A nanobody against a DUF4783 domain protein

One glutamate stood out on our target, a DUF4783 domain-containing protein from Cytophagia. It projected from a helix and reached past the nanobody's loops to the framework itself. The structures and binding effects I will describe, however plausible, were computed and never measured.

The target: MKTYLKYTVLVLTLFLSLSAFAQKKEDDNVIIVKVEESLKASSSKELIKYLHSKVEIKLDGERKEYSSNQAEIMLKQFFQQYPSTGFEFNHDGTSTAGGIIYAIGTYASSSGNHRVVIRAKKFSNVFKVYRLEFTKER

The starting nanobody: ELQLVESGGGLVQAGGSLTVSCAASGRTSFISTMGWSRQAPGKERELVAVISFFGRTRYADTVKGRFTISRDNAKNTLYLQMNSLKPEDTAMYYCAAVLGFSTRFDYWGQGTQVTVSG

Computed backbone of the complex, before any changes:
């Protein structure tokens, strides 16, 4: 193999690695939009698709770890009590190390508003929410 | 299989406007989220904008207020309206799509070149 072909293969390998890094950043935005849609719809069935199998949830109280099935039951009851009149995330970012996505928004309901905080990271190369907090606003 | 084809790129002067489009064909009934990314020479590819099936949008800070993403679900077409263009917006612009409940952009177009002079 000629020397310039070896350098061409090396450059292509570097571009493939950069594409994977860019894909990671682009995919970060997908999880945020999917969770946003689920919250706006008050849909526990849609939301749990994006939760890790062991998710920490705070609903106006102490933060505890739940299975997806337990989380769906709790979230369904919450959404029945506080049907959404609107939702969007107002703030989002990544950790200094770049592995954790956080987002913050206001869950509006005629029964009262809640501040929502999510944290997501990769589990087996797929982003999942591992922490979800609802705090009643005064 | 799902295919994405971008069009509408070209040369435009700084301060000008341009709309790029992306036509989806093939297995389009499962498209959920779509987006635009761009790559300038010698730089990392970066997200420009994302739009959900029901119209929720997110923008990169560098384009917020200047660019507008939209989609026509009946025509399976994605748009990016770019206003107040700067030389820094010069890049290859790529359409991308997510199928179903995936959280990954698994389908990408070949790109359309946008060059901003001035």
């Amino acid at each position: 193999m000629k020397t310039y072909l070896k350098y061409t293969v090396l450059v292509l390998t570097l571009f493939l690695s950069l594409s994977a890094f860019a894909q990671k950043k682009e995919d970060d935005n997908v999880i945020i939009v999917k969770v946003e849609e689920s919250l706006k719809a008050s849909s526990s069935k849609e939301l749990i698709k994006y939760l890790h199998s062991k998710v920490e949830i705070k609903l106006d109280g102490e933060r505890k770890e739940y299975s997806s099935n337990q989380a769906e039951i709790m979230l369904k009851q919450f959404f029945q009590q506080y049907p959404s009149t609107g939702f969007e995330f107002n703030h989002d970012g990544t950790s200094t190390a770049g592995g954790i996505i956080y987002a913050i928004g206001t869950y509006a309901s005629s029964s009262g508003n809640h501040r929502v905080v999510i944290r997501a990271k990769k589990f087996s190369n797929v982003f999942k929410v591992y922490r979800l907090e609802f705090t009643k606003e005064r | 299989e799902l295919q994405l084809v971008e069009s509408g790129g070209g040369l435009v002067q700084a301060g000008g406007s341009l709309t790029v489009s992306c036509a989806a064909s093939g297995r389009t009934s499962f498209i959920s989220t779509m987006g635009w990314s761009r790559q300038a020479p010698g730089k990392e590819r970066e997200l420009v904008a994302v739009i959900s099936f029901f119209g929720r949008t997110r923008y990169a800070d560098t384009v917020k207020g200047r660019f507008t993403i939209s989609r026509d679900n009946a025509k399976n077409t994605l748009y990016l309206q770019m206003n107040s263009l700067k030389p820094e917006d010069t890049a290859m612009y790529y359409c991308a799509a997510v199928l179903g409940f995936s959280t990954r952009f698994d389908y990408w177009g070949q790109g359309t070149q946008v060059t901003v002079s001035g």

Numbering runs sequentially along each chain, not by an antibody scheme. That glutamate was target E26, which formed a salt bridge with binder R45 and a hydrogen bond with binder S37. The nanobody's CDR2 loop followed the same helix toward target E37, while CDR3 reached from target D27 across to K49 and Y50. Each variant mutated the working design, meaning the best nanobody so far.

We begin in CDR3 with S102D, at a serine that only grazed target V30 and K34. Predicted affinity went down. The variant could not be placed reliably on the target, and such slight contacts did not explain why.

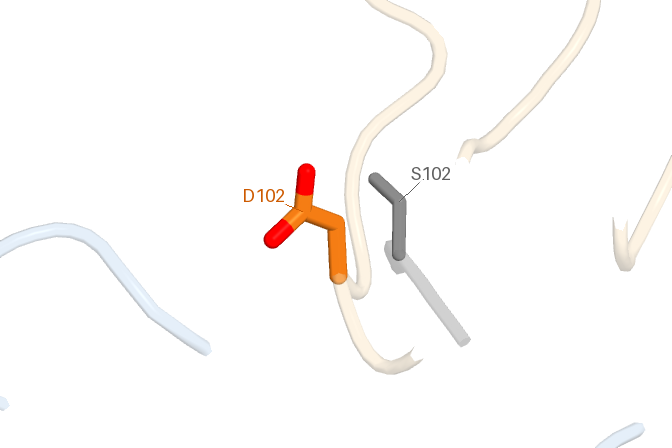
S102D, with no target residue near enough to draw; close-ups show the old side chain gray, the new one orange and target residues blue. These views use one predicted model apiece and draw its polar contacts as dashes; the description keeps to bonds found in a majority of the models.

R58T replaced a CDR2 arginine that hydrogen-bonded to target N29, lay against I32 and V33, and formed a salt bridge with D92. The computed verdict was a badly impaired binder, with no dependable placement. Threonine presumably lacked the reach and charge for those jobs.

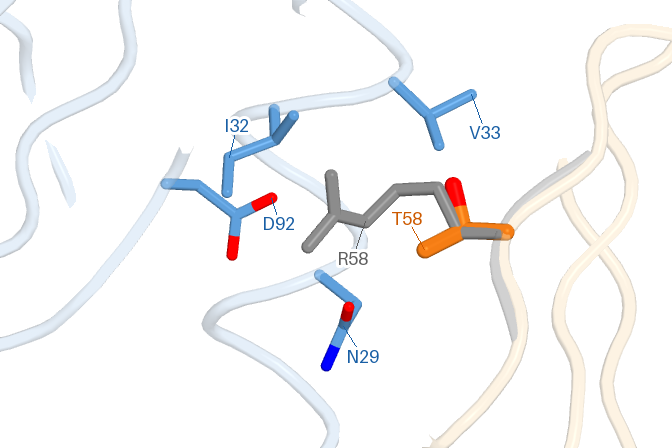
R58T, overlaid on the earlier pose, with target N29, I32, V33 and D92.

F101M changed a CDR3 phenylalanine resting on target K49. Once it was introduced, the predicted interaction weakened sharply. The complex became uncertain, perhaps because a flexible, neutral chain gave up the ring's flat surface and offered the lysine nothing in return.

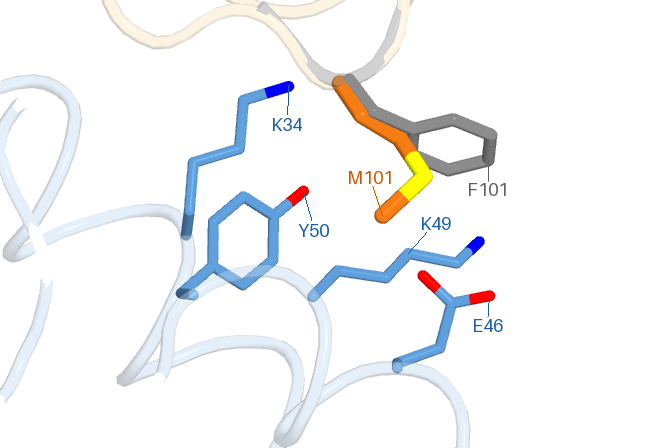
F101M, overlaid on the earlier pose, with target E46, K49 and Y50.

F101D exchanged that same ring on target K49 for aspartate. Predicted affinity went up, and this became the working design. The aspartate still lay against K49 and added a salt bridge to it, which probably outweighed the like charge of nearby target E46. Elsewhere, binder R56 shifted away from target K40 and lost its salt bridge to E88.

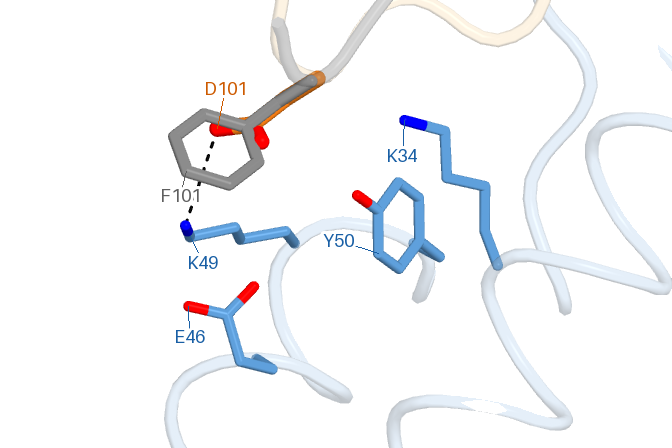
F101D with target E46, K49 and Y50.

S52Y replaced a CDR2 serine hydrogen-bonded to target E37. The prediction was a much poorer binder, without a trustworthy fit. Tyrosine keeps a hydroxyl, but its ring likely had no room so close to the helix.

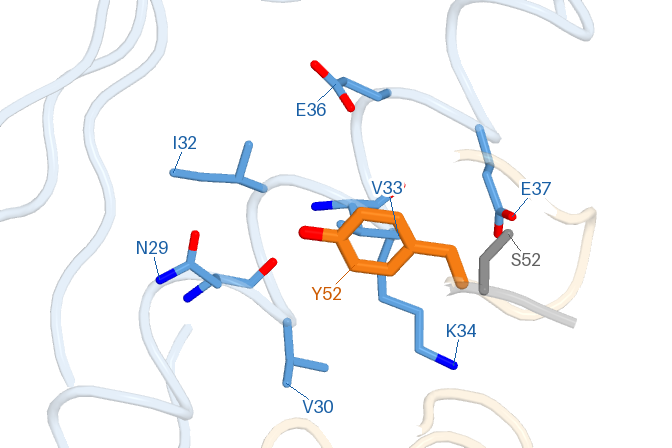
S52Y, overlaid on the earlier pose, with target V33, K34 and E37.

R56K altered a CDR2 arginine that touched target E88 and formed a salt bridge with E36. With lysine in place, the modelled interaction persisted about unchanged, so arginine stayed. Lysine leaned on target E36 and paired with E88, suggesting that either positive side chain served similarly.

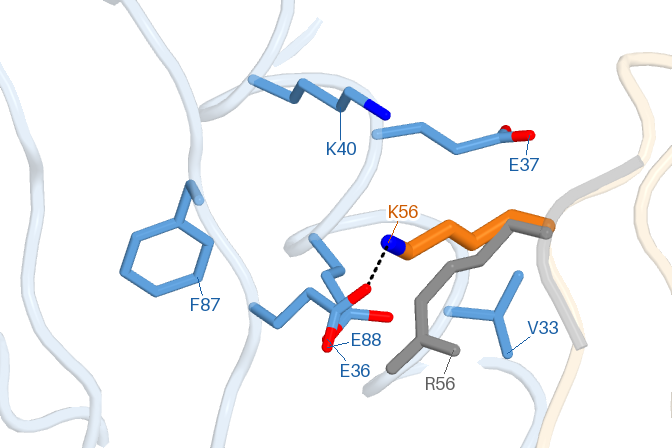
R56K with target E36, K40 and E88.

One variant combined F54T in CDR2 with R104S in CDR3. The phenylalanine had brushed target E37, and the arginine had rested on D27. Predicted affinity rose, and both mutations were carried forward. Binder T54 hydrogen-bonded to target E37, and binder S104 to target K24 and D27. Small hydroxyl side chains seemed to suit these charged partners, though neither mutation could take the credit alone.

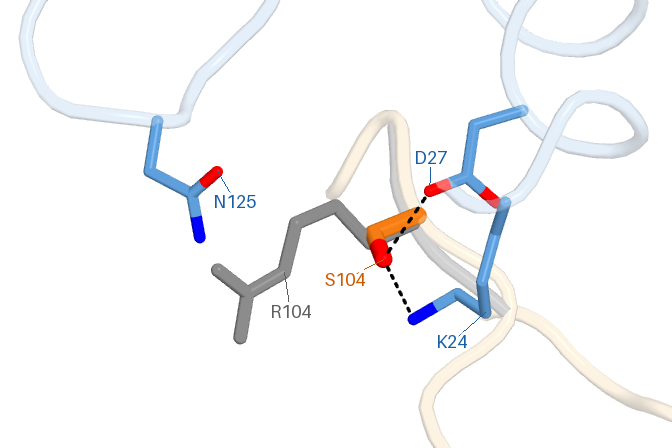
R104S with target K24, D27 and N125.

S104D then changed that serine, with its hydrogen bonds to target K24 and D27. The verdict was far weaker predicted binding, and no clear arrangement emerged. Repulsion from target D27 was a likely cause.

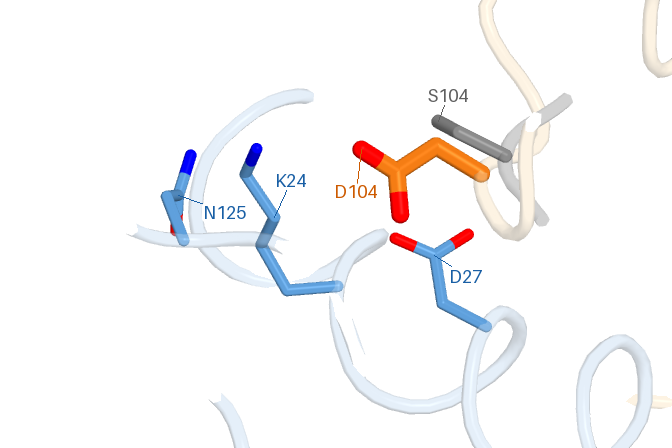
S104D with target K24, D27 and N125.

T103W replaced the neighbouring CDR3 threonine, which sat against target Y50. Once tryptophan was introduced, the computed interaction weakened greatly, leaving the placement in doubt. The large ring system may simply not have fitted.

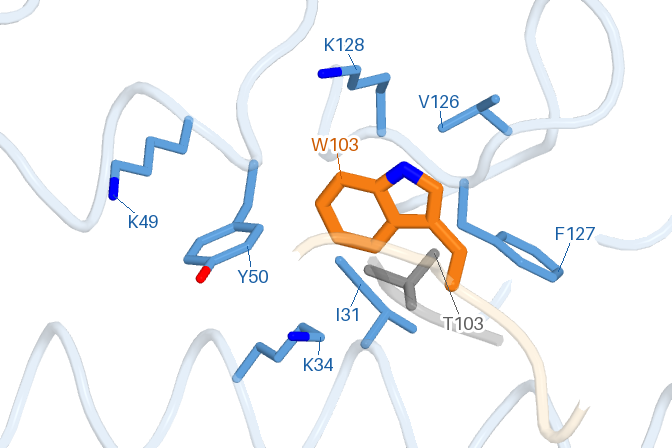
T103W with target I31, Y50 and F127.

T103V swapped the same threonine on target Y50 for valine. Predicted affinity stayed roughly flat, and the working design kept threonine. Valine preserved that contact and also touched target F127. The two side chains are similar in shape, so size probably mattered more here than the hydroxyl.

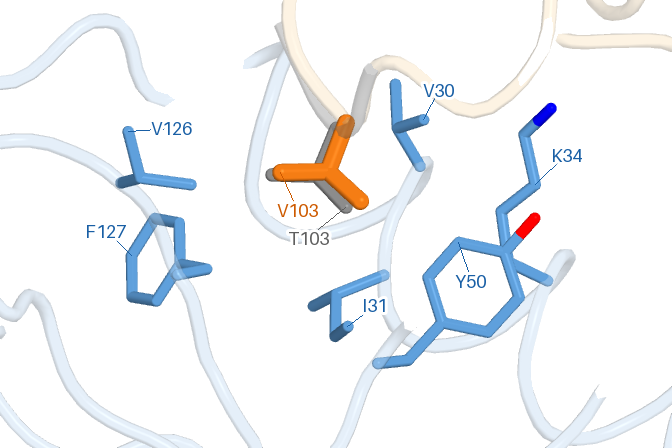
T103V with target I31, Y50 and F127.

F105L changed a CDR3 residue whose ring lay on target E26 and V30 and whose backbone hydrogen-bonded to K24 and D27. It was predicted to be a far poorer binder. Yet leucine still touched target E26 and V30, with backbone bonds now to Q23 and D27, although binder S37 no longer nestled against target E26. Those shifts hardly explained so large a loss; perhaps the ring filled the space more snugly.

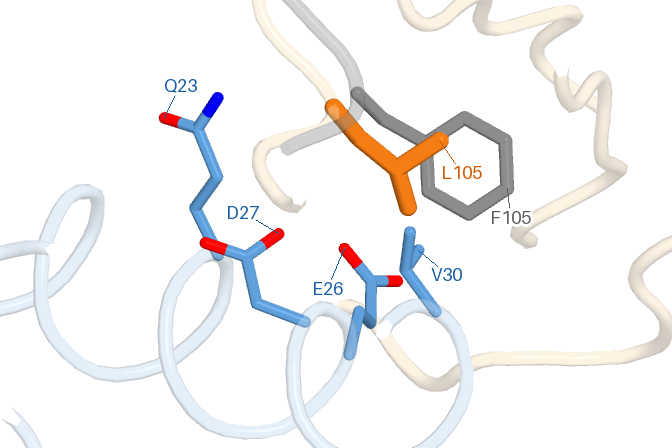
F105L with target Q23, E26, D27 and V30.

R58H came together with T103R, replacing the arginine that spanned target N29, I32, V33 and D92 and the threonine on Y50. With both introduced, the predicted interaction weakened severely, and no reliable complex resulted. Histidine was probably too short at one site and arginine too large at the other, but their effects could not be separated.

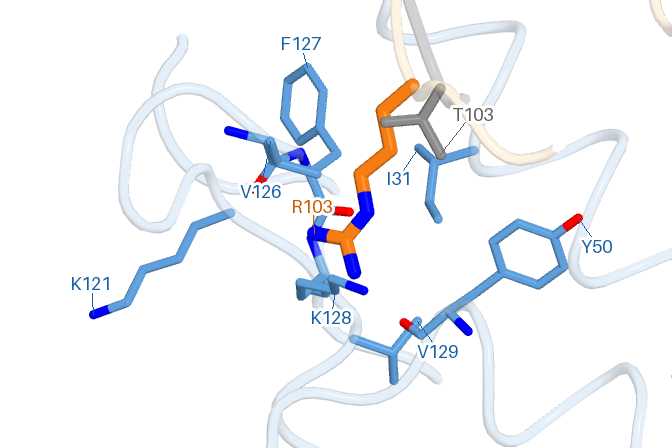
T103R, overlaid on the earlier pose, with target I31, Y50 and F127.

V50S and R58M, both in CDR2, changed a valine touching target N29 and that same arginine. Computed affinity fell steeply, and the geometry was unresolved. Methionine cannot form a salt bridge with target D92, which could account for the fall, though losing the valine may have contributed.

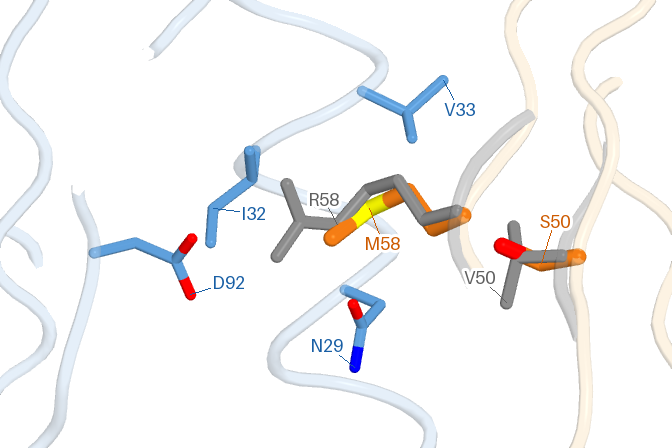
V50S and R58M, overlaid on the earlier pose, with target N29, I32, V33 and D92.

V98D and S104Q, both in CDR3, replaced a valine against target V30 and the serine bonded to K24 and D27. The modelled verdict was a heavily impaired binder with no convincing fit. Burying a charge against target V30 would likely be costly, but the longer glutamine could also have been responsible.

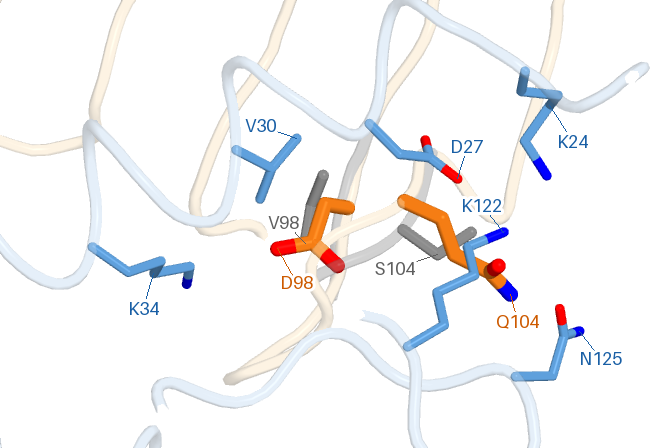
V98D and S104Q, overlaid on the earlier pose, with target K24, D27 and V30.

S52Y and R56K were then paired. The serine had bonded to target E37, and the arginine at this stage formed salt bridges with E36 and E88. Once both were introduced, predicted binding weakened drastically, and the nanobody's position was uncertain. Given the earlier single mutations, tyrosine was the likelier cause.

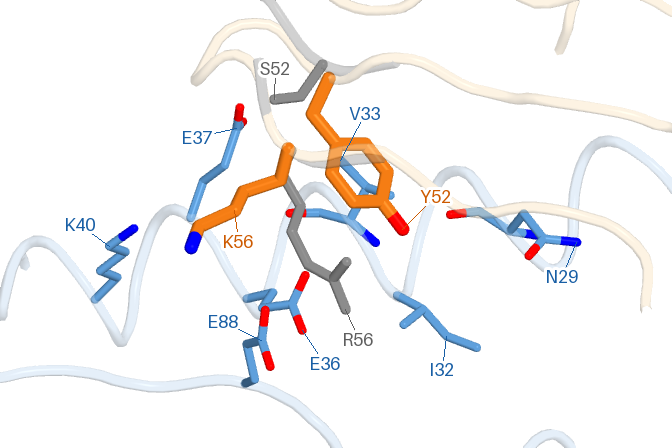
S52Y and R56K, overlaid on the earlier pose, with target E36, E37 and E88.

R56I put isoleucine in place of that arginine paired with target E36 and E88. Predicted affinity rose greatly, and the mutation joined the working design. The salt bridges were gone, but isoleucine settled against target V33, E36 and E37. Binder V50 now touched target V33 too, and binder T54 gained packing and a backbone hydrogen bond with target E37. A compact hydrophobic side chain apparently let CDR2 sit closer to the helix, where even glutamates offer a nonpolar stem.

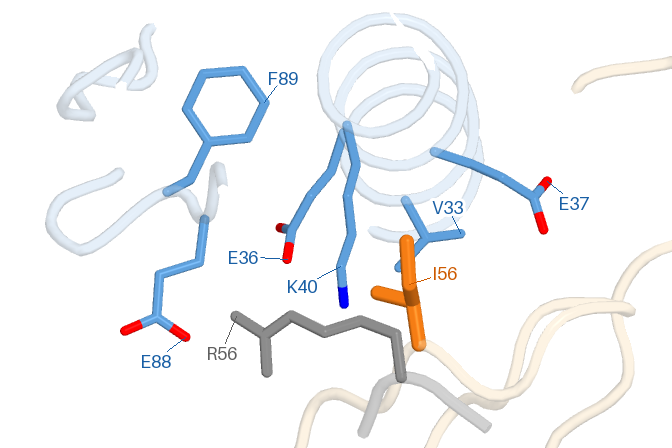
R56I with target V33, E36, E37 and E88.

F105Y added a hydroxyl to the ring lying on target E26 and V30. The verdict was an impaired binder in the prediction. Those contacts survived, as did the backbone bond to target D27, while binder L47 lost touch with target E26 and binder T103 met target I31. The contacts gave no clear reason, though the hydroxyl may have disturbed the fit around target E26.

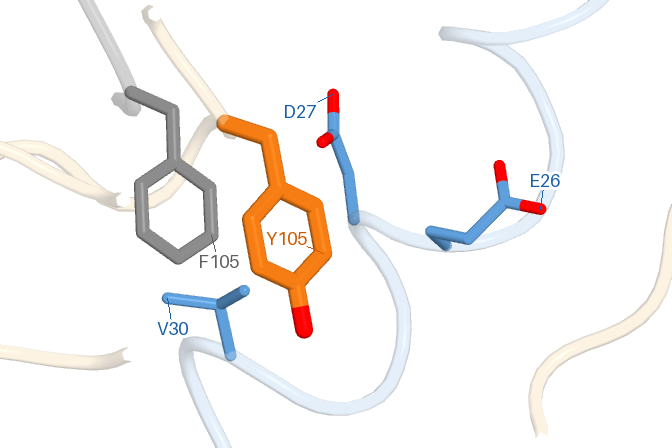
F105Y with target E26, D27 and V30.

R58L and S104L replaced the arginine stretching from target N29 to D92 and the serine bonded to D27. With both leucines introduced, the modelled interaction became far weaker. Binder L58 still lay on target N29, I32 and V33, and binder L104 on target D27, but the hydrogen bonds and salt bridge had vanished. Packing alone seemed insufficient at one or both positions.

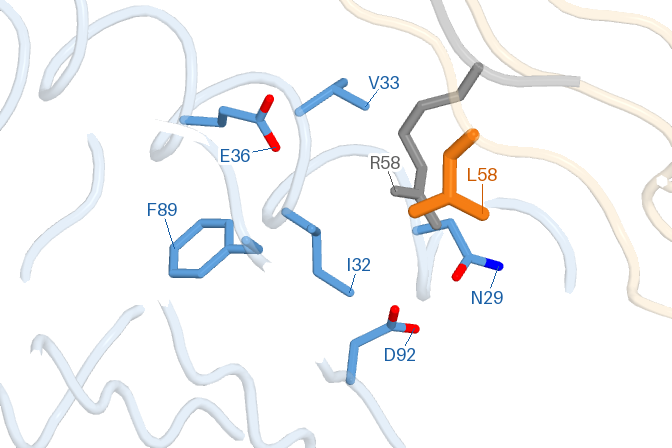
R58L with target N29, I32, V33 and D92.

The best design overall carried F54T, R56I, F101D and R104S, and was predicted to bind far better than the start, in a confidently modelled complex.

Its sequence: ELQLVESGGGLVQAGGSLTVSCAASGRTSFISTMGWSRQAPGKERELVAVISFTGITRYADTVKGRFTISRDNAKNTLYLQMNSLKPEDTAMYYCAAVLGDSTSFDYWGQGTQVTVSG

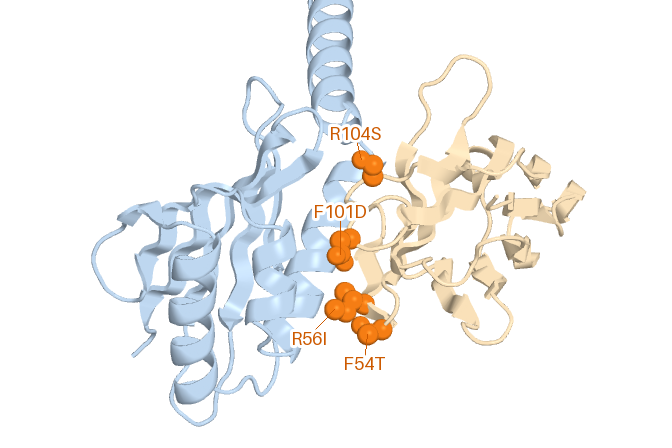
The final complex, with the target pale blue, the binder pale orange and side chains that differ from the start as orange spheres.

So what did this target want from a binder? In CDR2, the predictions favored small hydroxyl side chains at 52 and 54 facing target E37, and a compact hydrophobic one at 56 against target V33. They favored arginine at 58, which could lie along the helix and still reach target D92. In CDR3, they favored aspartate at 101 for target K49, a small branched residue at 103 for target Y50, serine at 104 for target D27, and phenylalanine at 105 over target E26 and V30. The framework contacts around target E26 remained in the final design but were never varied.

The predictions argued against bulk at binder positions 52 and 103, methionine at 101, negative charge at 102, 104 and possibly 98, and every replacement tried for R58 or F105. On this highly charged surface, they rewarded a salt bridge in some places and a close, uncharged fit in others.